The target was a FAD-binding oxidoreductase/transferase type 4 C-terminal domain-containing protein from Bradyrhizobium, possibly a single domain of it.

Target sequence: MALRIFPAPRQRQVTLCALRSFAHVSSFLGMARQHLGGELTAFEAMWNEYYRLTVERVNGVVAPLPTHYPFYVLLDASGNKADRLHADLEKLLKTALGENIILDATLSTSEASAGAMWRIRDCTRELGRTFPYTSRIGFDVSLPVDRMDEYAKTIGARIKAIDARAFTIVCGARR

Starting antibody Fv, numbered sequentially along each chain: VH: QVQLKQSGPGLVQPSQSLSITCTVSGFPLPEYKFHWVRQSPGKGLEWLGVIYSKGLTLYNTPFTSRLSINKDNSKSQVFFKMNSLQSNDTAIYYCARDVPSSDYAFDYWGQGTLVTVSA VL: DILLTQSPVILSVSPGERVSFSCRASQSISNYLHWYQQRTNGSPRLLIKYASTSADGIPSRFSGSGSGTDFTLSINSVESEDIADYYCQQEGIMPLTFGAGTKLELK

All structures and changes in binding described here were predicted, not measured.

The first design carried VH K54R, in CDR-H2, and its predicted binding was much stronger. The lysine had rested against the target's Leu65 and Thr106. Arginine kept that packing and added hydrogen bonds to the backbone of target Ala63 and Pro64. Its guanidinium group offers several donors in one plane, which probably suited the carbonyls of this loop. This design became the baseline.

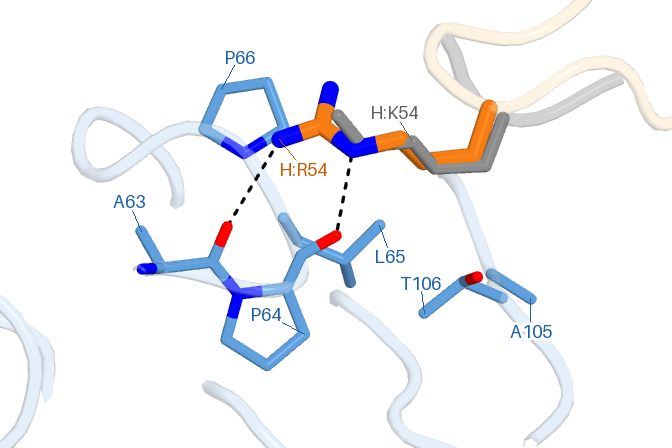
VH K54R near target Ala63, Pro64, Leu65 and Thr106, with the old side chain in gray, the new one in orange and target residues in blue. Dashes in these pictures mark polar contacts in a single prediction; the text follows the consensus of the predictions, so the two can differ.

VL I93R, in CDR-L3, was predicted to be harmless. Neither isoleucine nor arginine made steady contact with the target, so the added charge had no evident partner. VH Pro100 lost its packing against target His68 at no apparent cost. The baseline stayed as it was.

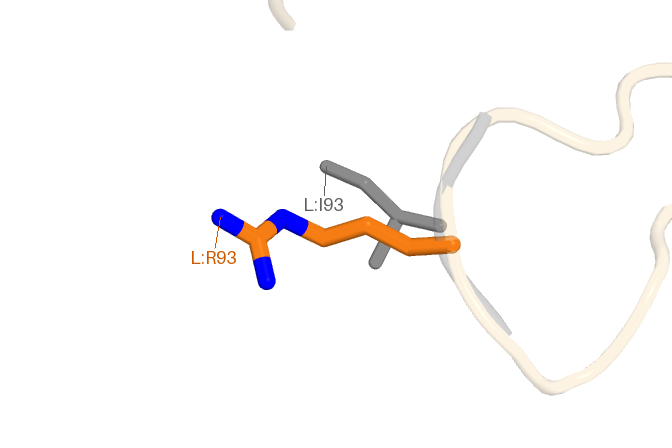
VL I93R, with no target residue close enough to be drawn.

VH S102D with VL M94Y was predicted to destabilize the complex greatly, and was dropped. In CDR-H3, the serine had no steady partner, and the aspartate only grazed target Arg20. In CDR-L3, the tyrosine kept methionine's contact with target Gly98 but lost the one with Asn100. VH Leu58 and Pro100 also lost packing. A carboxylate near an interface without a good partner can be costly, but this design could not apportion the blame.

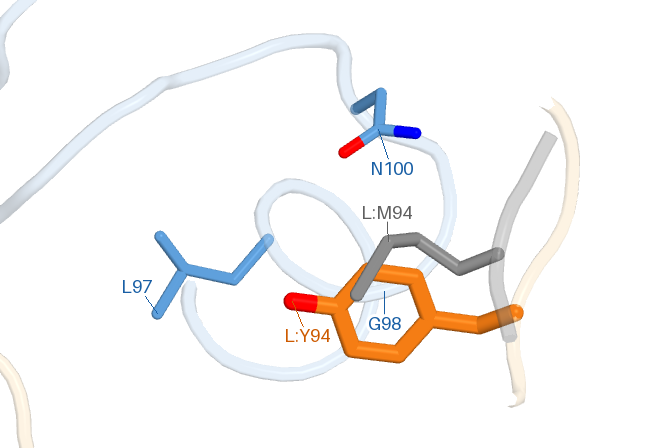
VL M94Y beside target Leu97, Gly98 and Asn100.

Next came VH S53D, in CDR-H2, which was predicted to be very harmful. The serine had sat against target Pro66 and hydrogen-bonded to Asp104 through both backbone and side chain. With aspartate, the complex could not be modelled reliably. Replacing a hydroxyl donor with a negative charge beside another carboxylate plausibly spoiled the fit, so serine stayed.

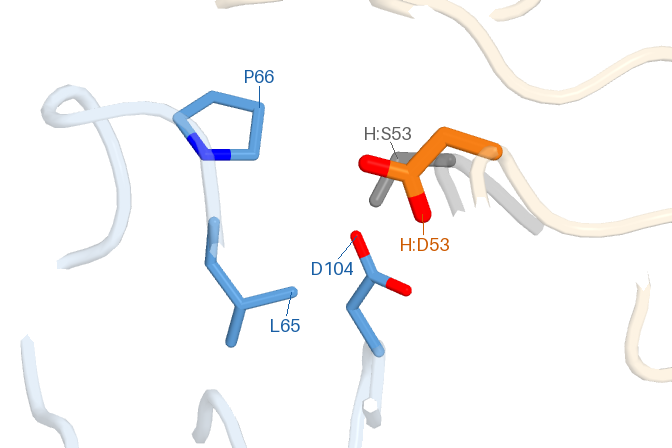
VH S53D with target Leu65, Pro66 and Asp104.

With VH R54H, predicted binding was far weaker, and no dependable binding arrangement emerged. Histidine is shorter and more rigid than arginine, and probably could not reach the backbone of target Ala63 and Pro64 while also lying against Leu65 and Thr106. The baseline kept its arginine.

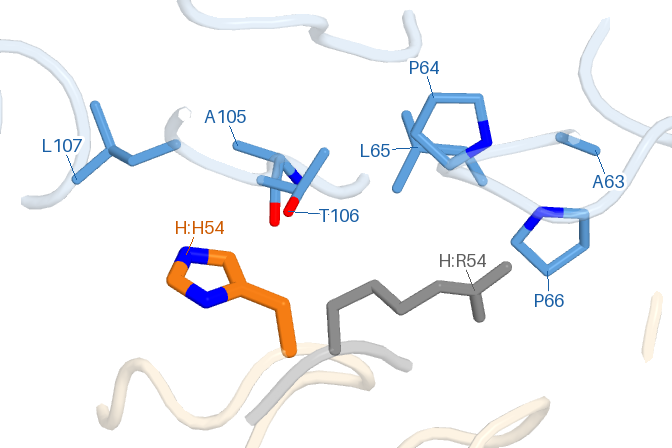
VH R54H near target Ala63, Pro64, Leu65 and Thr106.

VH L56D with VL Y50N was predicted to impair binding severely, and was set aside. The CDR-H2 leucine had packed against target Ala105, and the CDR-L2 tyrosine had hydrogen-bonded to target Arg20. The antibody's position became uncertain. A charge on a nonpolar patch could have been responsible, as could a side chain too short to reach the arginine.

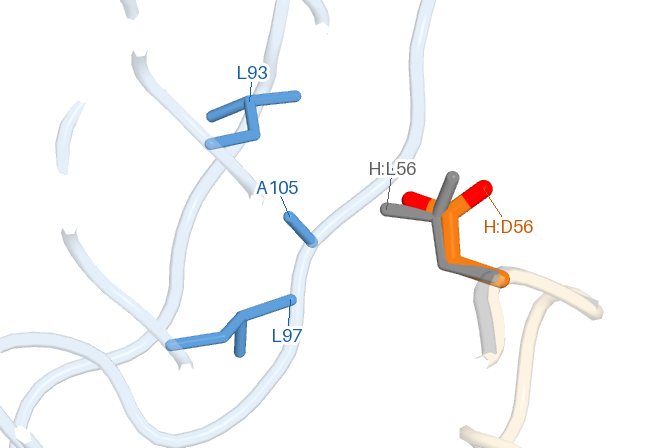
VH L56D, laid onto the baseline pose, with target Leu93, Leu97 and Ala105.

For VH L58F, in CDR-H2, predicted binding was essentially unchanged. Leucine lay on the target helix at Leu97 and Gly98, and phenylalanine extended that contact to Lys94. There was evidently room for a ring, but the extra contact brought no clear gain, and leucine was retained.

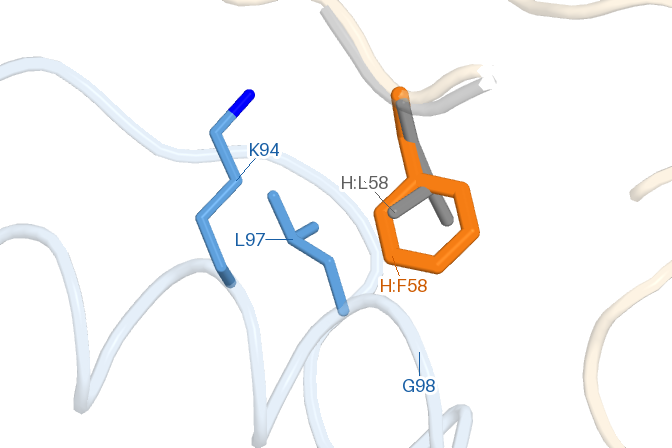
VH L58F alongside target Lys94, Leu97 and Gly98.

VH R54K/Y104R was predicted to destabilize the complex, and was not kept. Returning to lysine removed the hydrogen bonds to target Ala63 and Pro64 and the packing on Leu65. In CDR-H3, the tyrosine had only brushed the target. Its arginine replacement hydrogen-bonded to target Asn100 and the Ile102 backbone, but came close to the like charge of Arg20. VH Thr57 and Leu58 also lost their hold on the helix. Since lysine at VH 54 had already fared much worse than arginine, the setback could not be pinned on Y104R.

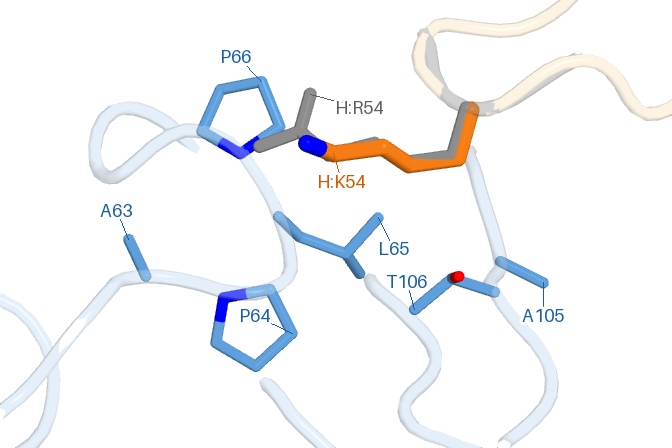
VH R54K near target Ala63, Pro64, Leu65 and Thr106.

The pairing of VH Y52F with VL M94Y was predicted to be harmless, leaving the baseline in place. In CDR-H2, phenylalanine covered target Leu97, Leu103 and Asp104 just as tyrosine had, suggesting that the ring mattered more than the hydroxyl. VL Tyr94 gave up target Asn100 but packed on Gly98 and made a backbone hydrogen bond with it. VH Leu58 and Pro100 again lost packing. Tolerance of M94Y here shifted suspicion for the earlier loss toward VH S102D, though that mutation was not tested alone.

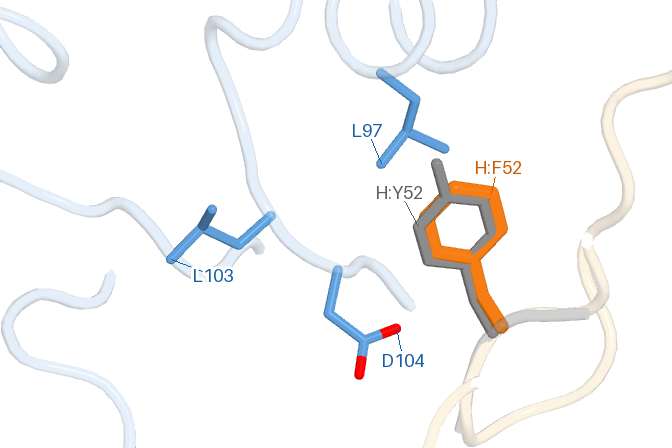
VH Y52F against target Leu97, Leu103 and Asp104.

VH E31Q/K33M, both in CDR-H1, was predicted to be very harmful, and was discarded. The glutamate had packed on target Pro66 and made a backbone hydrogen bond to His68, while the lysine had bonded to the backbone of target Leu103. No trustworthy complex was obtained. Methionine cannot replace lysine as a donor, but two charges were removed together, and either could have mattered.

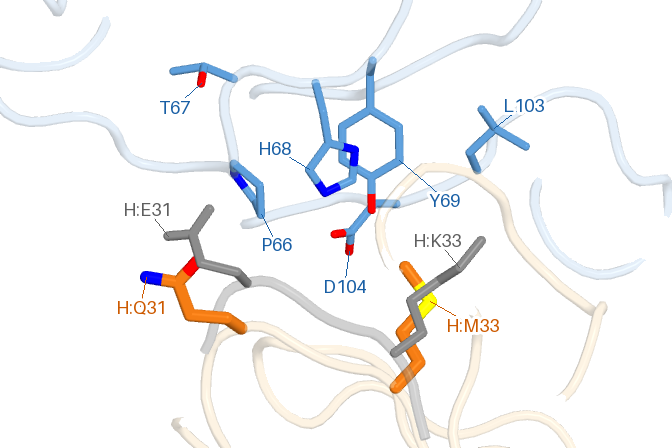
VH E31Q/K33M near target Pro66, His68, Leu103 and Asp104.

VH L56Y gave much weaker predicted binding and was not adopted. Where leucine had fitted against target Ala105, tyrosine left the antibody without a well-defined placement. The site probably preferred a compact nonpolar side chain, which would also fit the result of the design with aspartate here.

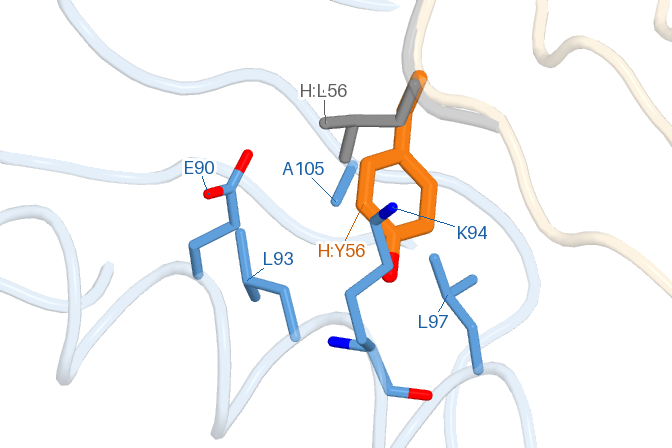
VH L56Y, laid onto the baseline pose, near target Leu93, Lys94, Leu97 and Ala105.

VL G92S, in CDR-L3, was predicted to be neutral. Glycine had made only glancing contact with target Asn100, whereas serine formed a backbone hydrogen bond to it. Such a bond may do little more than replace one to water. The baseline was unchanged.

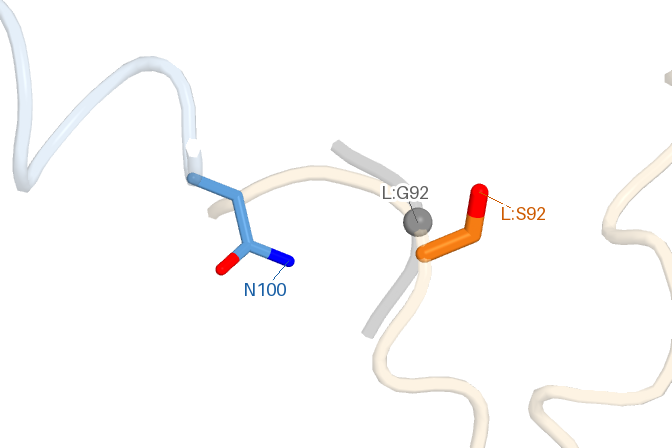
VL G92S beside target Asn100.

VH S53H was predicted to impair binding sharply, so serine remained. As with aspartate, the complex could not be placed with confidence. Since an acid and a ring both fared badly, the space by target Pro66 and Asp104 probably demanded serine's small size, its hydroxyl, or both.

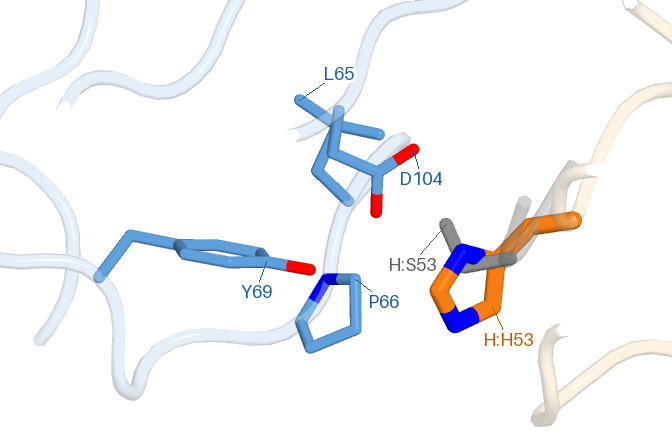
VH S53H with target Leu65, Pro66, Tyr69 and Asp104.

For VH K33L with VL M94S, predicted binding was weaker, and neither mutation was carried forward. Leucine lost lysine's hydrogen bond to the target Leu103 backbone and only skimmed that region. Serine hydrogen-bonded to the backbone of target Gly98 but gave up methionine's packing on Gly98 and Asn100. VH Leu58 also slipped off target Leu97. Both mutations shortened a contacting side chain, and their effects could not be separated.

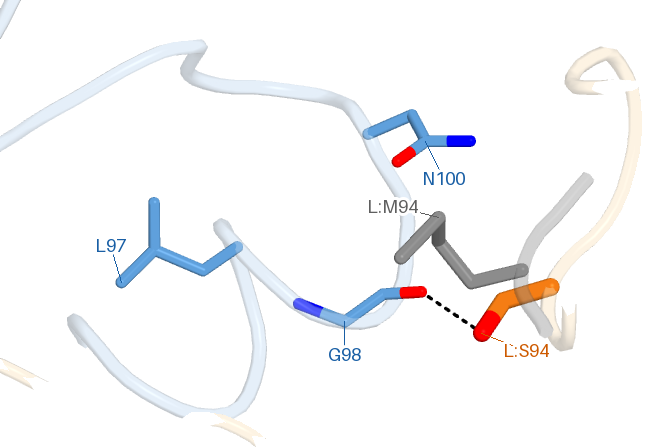
VL M94S near target Leu97, Gly98 and Asn100.

VH Y104F with VL G92L was predicted to stabilize the complex. Where tyrosine had made only fleeting contacts, phenylalanine settled onto target Asn100 and Leu103, perhaps because no hydroxyl needed accommodating. The new VL leucine just brushed target Glu99 and Asn100, but beside it VL Ile93 now packed on Glu99, and VL Met94 gained a backbone hydrogen bond with Gly98. Meanwhile, VH Lys33 lost its hydrogen bond and VH Leu58 its contact with Gly98. The credit belonged to the pair, and this design became the baseline.

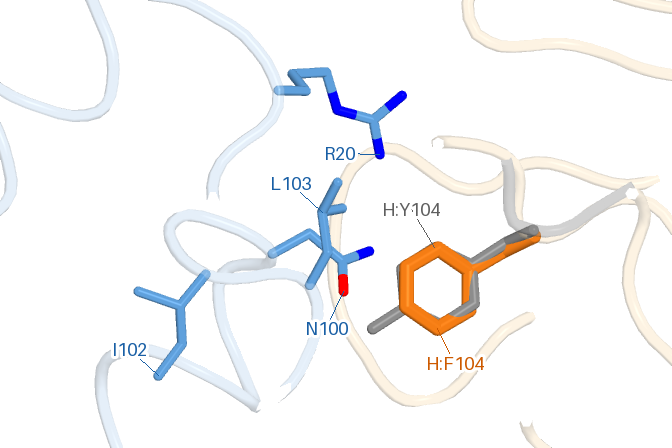
VH Y104F with target Arg20, Asn100, Ile102 and Leu103.

VH S53M/S102T was predicted to destabilize the complex greatly, and was dropped. In the new baseline, VH Ser102 rested on target Pro70, and VH Ser53 still bonded to target Asp104. The mutant gave no reliable binding geometry. Methionine's bulk and lack of a hydroxyl fitted the earlier pattern at VH 53, although the branched threonine might also have contributed.

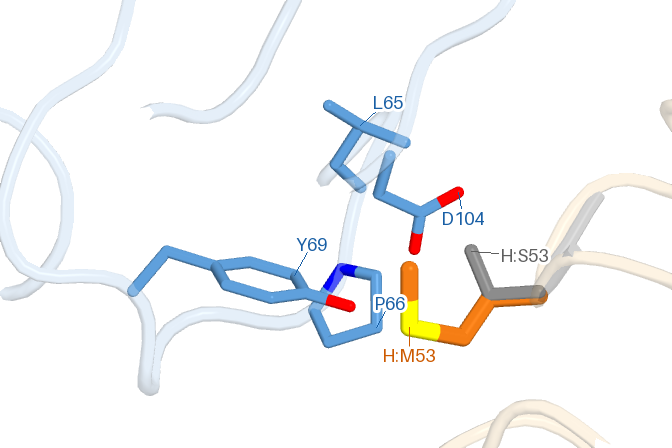
VH S53M, laid onto the baseline pose, with target Leu65, Pro66, Tyr69 and Asp104.

VH Y32H/L56I was predicted to leave binding about the same. Neither residue at VH 32, in CDR-H1, touched the target steadily. Isoleucine packed on target Ala105 as leucine had, consistent with a preference for a compact aliphatic side chain, though VH Leu58 lost contact with target Leu97. The baseline stood.

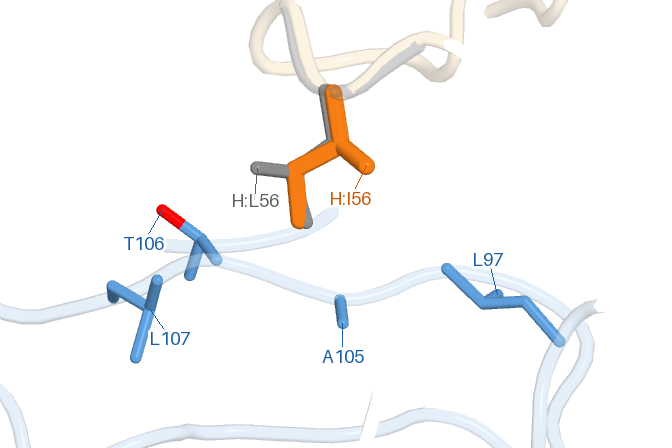
VH L56I near target Leu97, Ala105, Thr106 and Leu107.

The best design overall therefore carried VH K54R/Y104F and VL G92L. Its interface was modelled with confidence, and its predicted binding was much stronger than at the start.

Best design: VH: QVQLKQSGPGLVQPSQSLSITCTVSGFPLPEYKFHWVRQSPGKGLEWLGVIYSRGLTLYNTPFTSRLSINKDNSKSQVFFKMNSLQSNDTAIYYCARDVPSSDFAFDYWGQGTLVTVSA VL: DILLTQSPVILSVSPGERVSFSCRASQSISNYLHWYQQRTNGSPRLLIKYASTSADGIPSRFSGSGSGTDFTLSINSVESEDIADYYCQQELIMPLTFGAGTKLELK

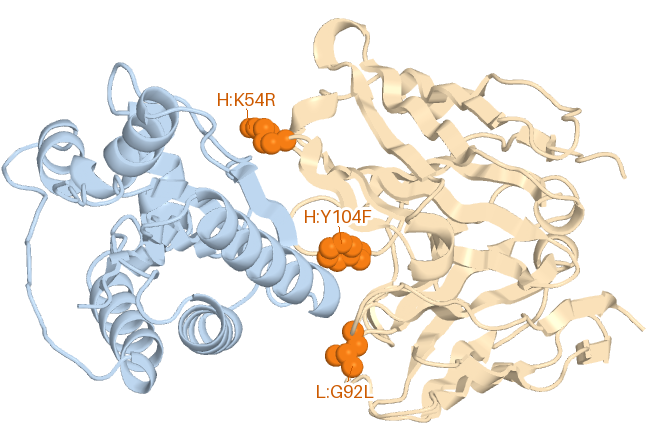
The whole final complex, with the target in pale blue, the binder in pale orange and side chains that differ from the start as orange spheres.

For this target, the predictions favored a closely fitted CDR-H2. That meant an aromatic ring at VH 52 over target Leu97 and Leu103, serine at VH 53 against Asp104, arginine at VH 54 reaching the backbone of Ala63 and Pro64, and leucine or isoleucine at VH 56 on Ala105. VH 58 accepted leucine or phenylalanine.

Around this core, they favored phenylalanine at VH 104, packed on target Asn100 and Leu103, together with leucine at VL 92. The best design also kept VH Glu31 by target Pro66 and His68, VH Ser102 on Pro70, and VL Met94 on Gly98 and Asn100. Target Arg20 was held by VL Tyr32, VL Tyr50 and a salt bridge from VL Glu91, although their individual worth was not isolated.

The predictions argued against larger or acidic residues at VH 53, lysine or histidine at VH 54, and tyrosine at VH 56. More tentatively, they disfavored aspartate at VH 56 or VH 102 and the loss of VH Lys33, all seen only in paired mutations.